The surface this nanobody covered consisted of a helix, the strand region beside it and part of a loop, with hydrophobic side chains set among charged ones. It belonged to a bacterial MIP18 family-like domain-containing protein. All the structures and outcomes here were computed, and none was checked at the bench.

Target sequence: MTREEVYQAIEKVEHPEIAATLVELGMILDISVQGQTATVAMALPTLGIPEMVQVALSDSLRQPIENLGLKMEVEFFEMTDQAKNNFFQMAQARWKGSI

Starting nanobody: QVQLVESGGGSVQAGGSLRLSCVASGDTSNIDFLGWFRQAPGKEREGVAALNLGDGSTYYADSVKGRFTVSLDNAKNTVYLQMNSLKPEDTALYYCAAQVELSSSGGRYRYRIYWGQGTQVTVSA

Backbone model:
Amino acid sequence: MTREEVYQAIEKVEHPEIAATLVELGMILDISVQGQTATVAMALPTLGIPEMVQVALSDSLRQPIENLGLKMEVEFFEMTDQAKNNFFQMAQARWKGSI
Amino acid sequence: QVQLVESGGGSVQAGGSLRLSCVASGDTSNIDFLGWFRQAPGKEREGVAALNLGDGSTYYADSVKGRFTVSLDNAKNTVYLQMNSLKPEDTALYYCAAQVELSSSGGRYRYRIYWGQGTQVTVSA
Repeated sequence: MTREEVYQAIEKVEHPEIAATLVELGMILDISVQGQTATVAMALPTLGIPEMVQVALSDSLRQPIENLGLKMEVEFFEMTDQAKNNFFQMAQARWKGSI
Repeated sequence: QVQLVESGGGSVQAGGSLRLSCVASGDTSNIDFLGWFRQAPGKEREGVAALNLGDGSTYYADSVKGRFTVSLDNAKNTVYLQMNSLKPEDTALYYCAAQVELSSSGGRYRYRIYWGQGTQVTVSA
């Protein structure tokens, strides 16, 4: 499996609480494939978010990646200030949890 | 690798209680997080309750606060979910999840997430 095949499998995955893809939110920085393992580098608006949220975000990518026959690993990085601003602007405009 | 085995699911009437167990085995030394997720029919899997093993803090979904309690027996590598005052809305397949830290350096954290097979909880009105 190539990087491009993994990207195609996850590119339409949406954030659980925002009506936007993780890609649109700037949350997917890089994908690498080594042997039978795909490593996804994810950017978060803060590294202080609860681990429950980190696991839930990773879970949204798990099924598509495992369907390719790969194990998934994740790396988390904090967003740059510009990326945070773009993220929060989009999250505010597209929030799913209206009730 | 980490293996997770859930147990304790079953059928109860509304208002009843159940206690779920999840035993972690294998290479458990770097588990940062142990927690419970659930998936009701036709819904996405959602977080329920969890423990951060580094600082001992807990997380609860708003829908279960005050009714569910997560706890850990470190000696047995077992996380529990005590579910009280159960409602039909709590009906779901309950999964244990573990987050294992593979490395951390300079603001980079590498993780792997392990899941159990799930245990069914059914709450009848």

Numbering runs sequentially along each chain rather than by an antibody scheme. Every mutation was in the binder, and each round was compared with the baseline, meaning the best design up to then.

Round 1 tried A50→P in CDR2, and the mutant was predicted to bind less avidly than the baseline. The alanine had only grazed target M52, and the mutant could not be placed reliably. Proline restricts the backbone and removes its amide hydrogen, so it may have distorted the binder locally.

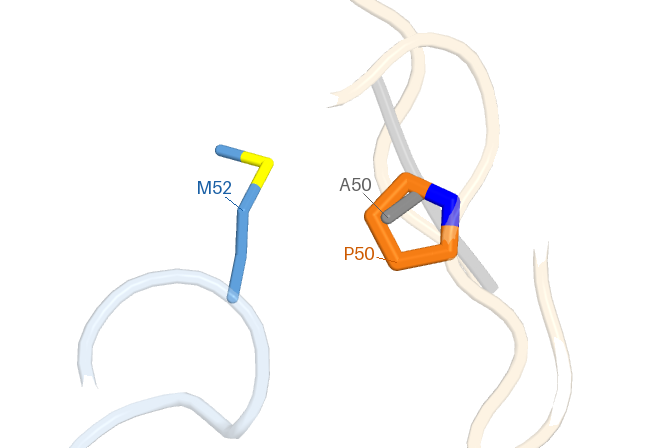
A50→P near target M52, with the old side chain gray, the new one orange and target residues blue. Dashes in these pictures mark polar contacts in a single prediction; only those that persist from model to model count as bonds in the text.

In round 2, Q99→E in CDR3 seemed to leave predicted affinity intact. The glutamine had rested against target V55, whereas the glutamate lay against target E51. Bringing those negative charges together carried no evident net cost, but the baseline stayed.

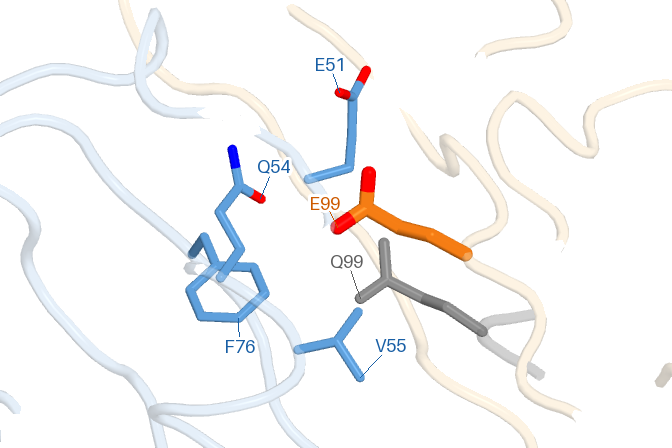
Q99→E with target E51, Q54, V55 and F76.

Round 3 introduced Y109→H in CDR3, which also left modelled binding about the same. Histidine lost the tyrosine's contact with target L47 but kept the main-chain hydrogen bond to target F76, which may explain the tolerance. It was not kept.

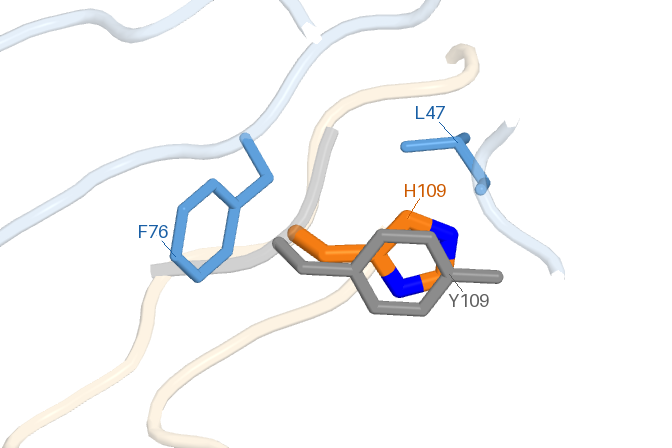
Y109→H with target L47 and F76.

In round 4, I113→E in CDR3 made predicted binding stronger. The glutamate still leaned on target V55, as isoleucine had, and added a hydrogen bond to target S58. Its methylenes could apparently supply the nonpolar contact while its carboxylate reached a polar partner. This became the baseline.

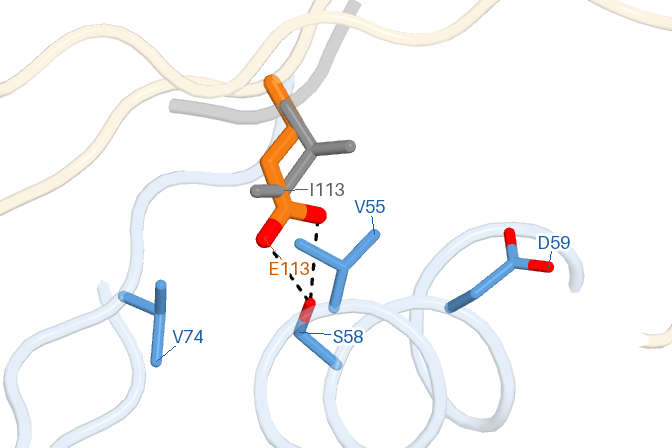
I113→E with target V55, S58, D59 and V74.

Round 5 combined L102→F, R108→Y and R112→L, all in CDR3, and was expected to weaken the complex greatly. Binder L102 had touched target E73, while R108 and R112 had formed salt bridges to target E75 and E73 respectively. No reliable pose emerged. Removing positive charge opposite an acidic strand was a plausible cause, though no mutation was tested alone.

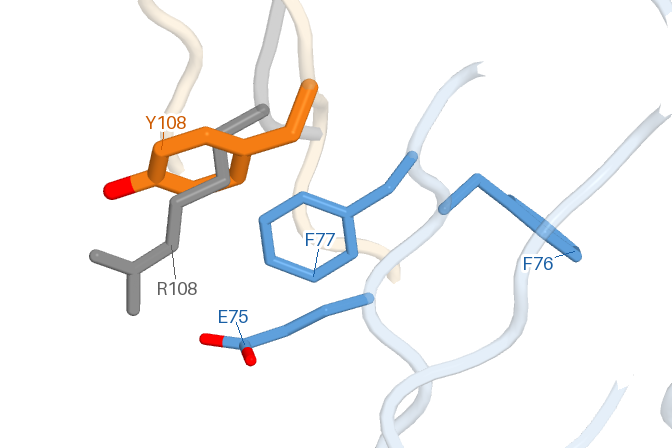
R108→Y with target E75, F76 and F77.

Round 6's mutant, with F33→Y in CDR1 and R108→H in CDR3, was predicted to bind less avidly. Binder F33 had nestled against target E51, M52 and V55, and R108 had paired with target E75. The mutant's placement was uncertain, so either a hydroxyl in a snug site or the shorter, mostly neutral histidine could have been responsible.

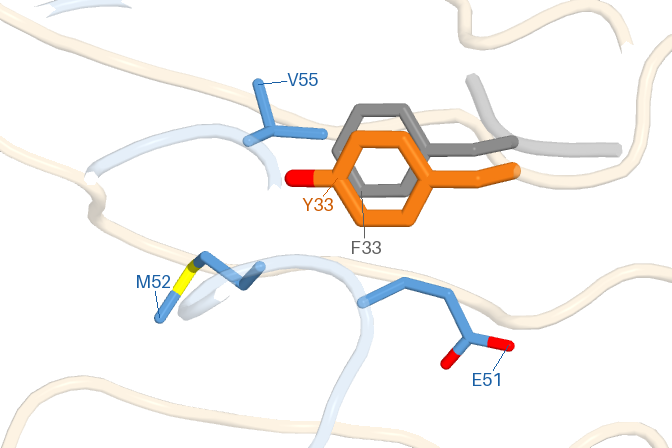
F33→Y with target E51, M52 and V55.

In round 7, N52→D in CDR2 with Y111→T in CDR3 seemed to preserve predicted affinity. Aspartate replaced a hydrogen bond to target E51 with a like-charge approach. Threonine kept the main-chain bond to target V74 but lost the ring's contacts with V74 and F76. Binder Y109 settled against target F76, perhaps compensating. The baseline stood.

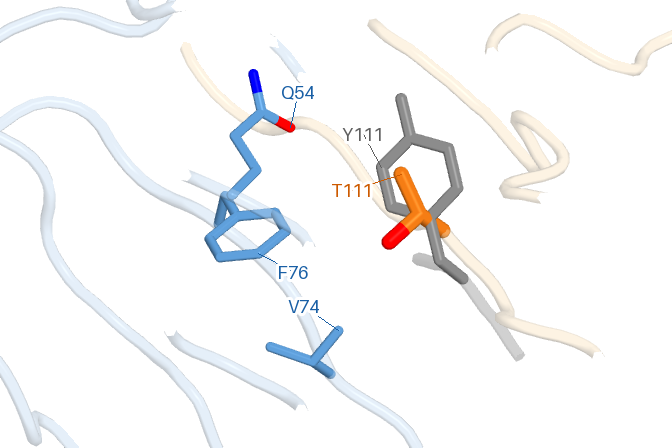
Y111→T with target Q54, V74 and F76.

Round 8 introduced Q99→R, E101→L and Y111→S in CDR3, and modelled binding rose. Arginine kept the contact with target V55, reached E51 and hydrogen-bonded to Q54, a reasonable fit for a long, positive side chain near an acid. Position 101 had no persistent contact before or after, and serine retained only the main-chain bond to target V74. The credit could not be divided, and all three were carried forward.

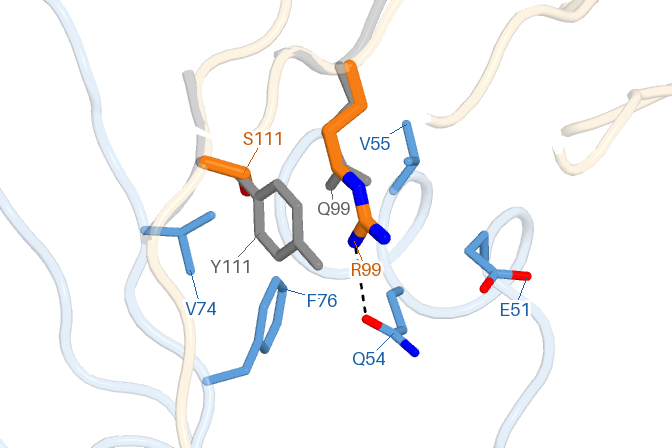
Q99→R and Y111→S with target E51, Q54, V55, V74 and F76.

In round 9, the reversion E113→I made predicted binding much weaker. In this baseline the glutamate had both hydrogen-bonded to target S58 and formed a salt bridge with target R62. Isoleucine touched target V55 and F76 but could make neither polar interaction. Even a new salt bridge from binder R99 to target E51 apparently fell short of compensating.

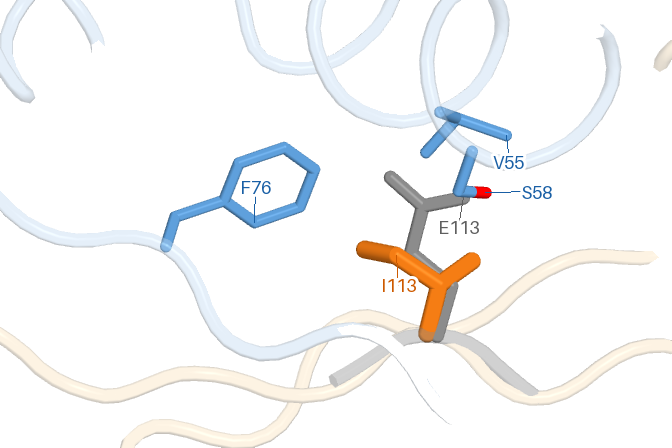
E113→I with target V55, S58 and F76, the old binder laid onto the new pose.

Round 10 paired N52→Q in CDR2 with Y109→F in CDR3 and was expected to leave the complex about as stable. Glutamine hydrogen-bonded to the backbone of target E51 and M52, where asparagine had bonded to E51. Phenylalanine stayed against target L47 and F76 but lacked the tyrosine's hydrogen bond to Q54. Gains and losses may have cancelled, and neither mutation was kept.

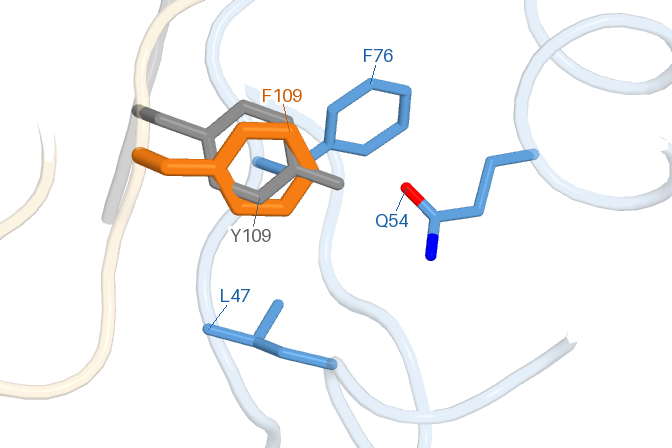
Y109→F with target L47, Q54 and F76.

Round 11's mutant, carrying F33→L in CDR1 plus R110→Y and E113→Y in CDR3, was predicted to bind far less avidly. It gave up the ring against target M52 and V55, along with the side chains that had made salt bridges to target E73 and R62. No trustworthy pose was found. Round 9 made the loss of binder E113 a suspect, without clearing the others.

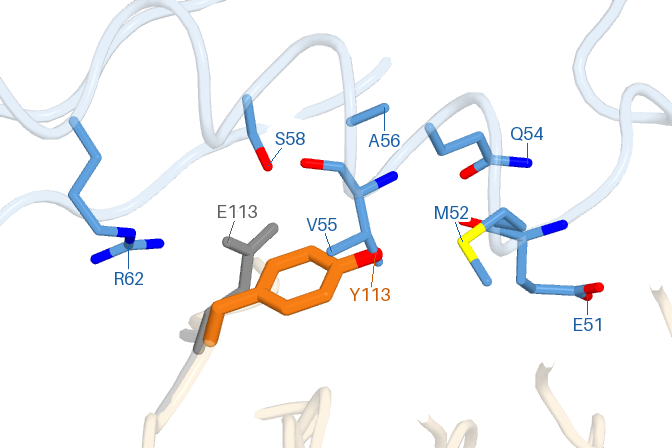
E113→Y with target E51, M52, Q54, V55, A56, S58 and R62, the variant laid onto the earlier design's pose.

In round 12, Y59→F in CDR2 seemed to make no difference to predicted affinity. Both rings lay against target M52, suggesting that the hydroxyl contributed little. The baseline kept its tyrosine.

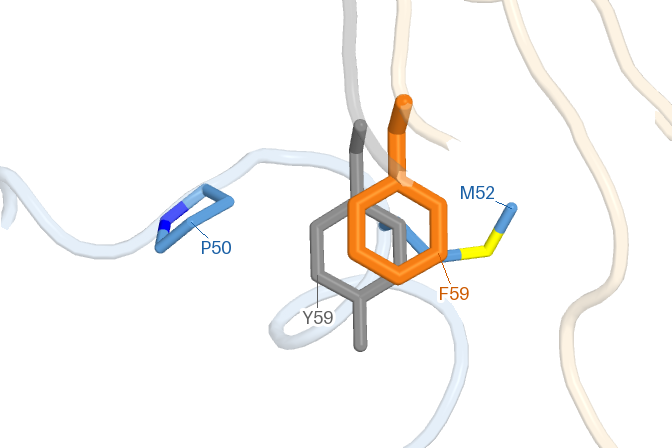
Y59→F with target P50 and M52.

Round 13 introduced R108→W and S111→D in CDR3, and modelled binding dropped sharply. Binder R108 had lain across target E75 and F77, pairing with the former, while S111 had bonded to the backbone of target V74. The mutant could not be positioned with confidence. Both mutations made the loop more negative beside an acidic strand, which may have been the problem.

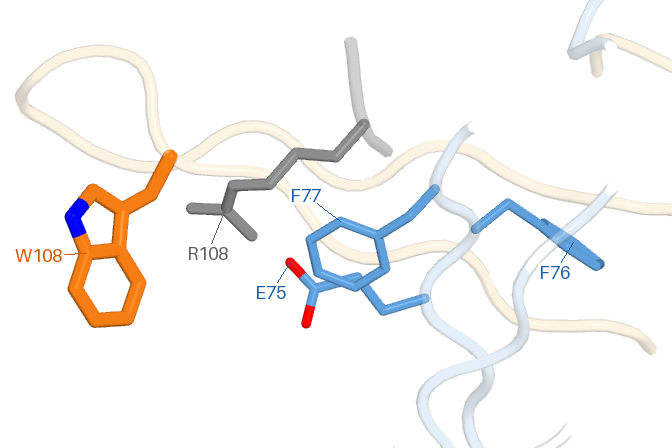
R108→W with target E75, F76 and F77, the variant laid onto the earlier design's pose.

In round 14, Y109→L and S111→V in CDR3 made predicted binding much stronger. Leucine lost the hydrogen bond to target Q54 but kept the contacts with L47 and F76, including the main-chain bond. Valine traded serine's backbone bond to target V74 for nonpolar contact with F76, and binder G107 gained a main-chain bond to target E78. The compact hydrophobic pair may have seated the loop better, and it entered the baseline as a unit.

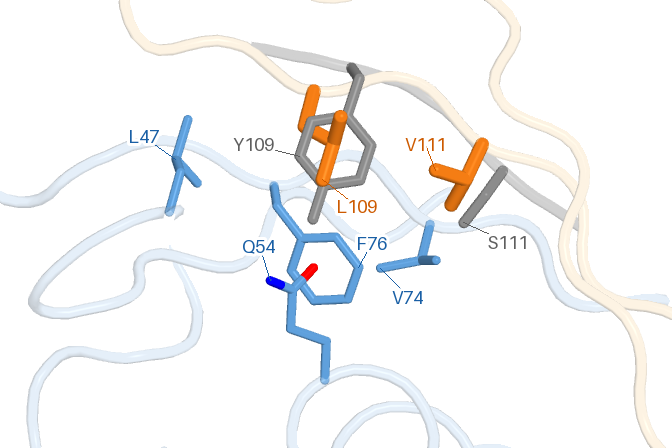
Y109→L and S111→V with target L47, Q54, V74 and F76.

Round 15 combined F33→W in CDR1 with L109→I and E113→V in CDR3, and was expected to weaken the complex markedly. Tryptophan touched the same target residues as phenylalanine had. Isoleucine lost the side-chain contacts with target L47 and F76, while valine touched target V55 but gave up S58 and R62. That last loss echoed round 9, although the blame could have been shared.

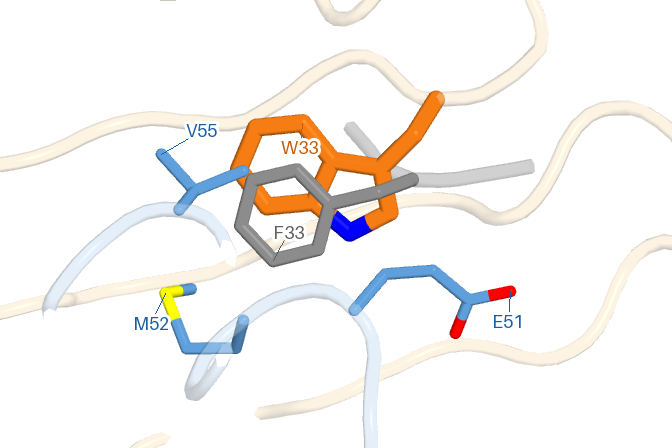
F33→W with target E51, M52 and V55.

Round 16's mutant, with Y59→L in CDR2 plus R99→Q and L109→F in CDR3, was predicted to bind far less avidly. Leucine kept target M52 and added P50. Glutamine still bonded to target Q54 but shifted from E51 to V55, and phenylalanine kept L47 and F76 while adding Q54. So much was retained that the contacts did not explain a drop this large.

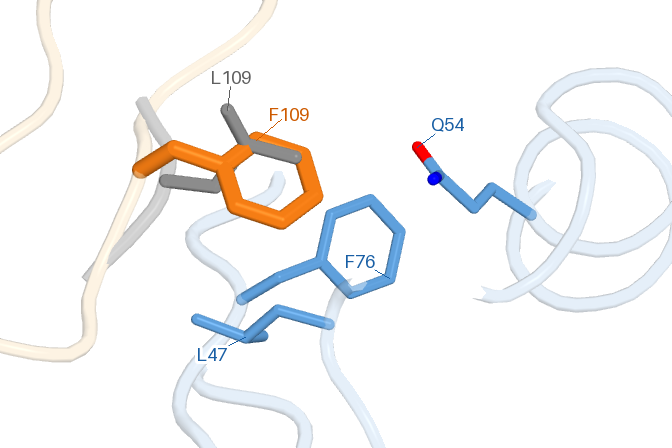
L109→F with target L47, Q54 and F76.

The best design overall came from round 14. It carried Q99→R, E101→L, Y109→L, Y111→V and I113→E, had a confidently modelled interface, and was predicted to bind far better than the starting nanobody.

Final sequence: QVQLVESGGGSVQAGGSLRLSCVASGDTSNIDFLGWFRQAPGKEREGVAALNLGDGSTYYADSVKGRFTVSLDNAKNTVYLQMNSLKPEDTALYYCAARVLLSSSGGRLRVREYWGQGTQVTVSA

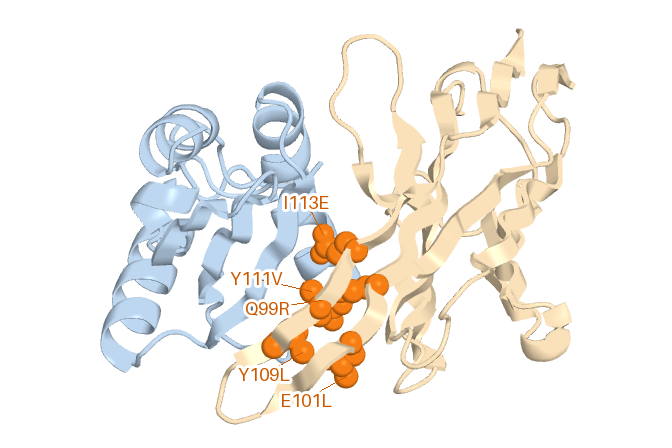
The final complex, with the target pale blue, the binder pale orange and side chains that differ from the start as orange spheres.

For this target, the predictions favored covering the helix around M52 and V55 with aromatic side chains, supplied by binder F33, Y59 and the framework's F37 and W115. Further along the helix they favored complementary charges. Binder E113, facing target S58 and R62, had the clearest individual support, while framework R45 paired with target D59 but was never varied. Binder R99 reached target E51 and Q54, though its own benefit was not isolated.

Along the strand, the predictions favored main-chain hydrogen bonds, compact hydrophobic residues at binder 109 and 111 against target F76 and neighboring L47, and arginines at binder 108, 110 and 112 facing target E73 and E75. They argued against proline at binder 50 and against a hydrophobic residue at 113. Every variant that replaced binder F33 or one of those arginines also fared worse, but always alongside other mutations, so those are more tentative things to avoid.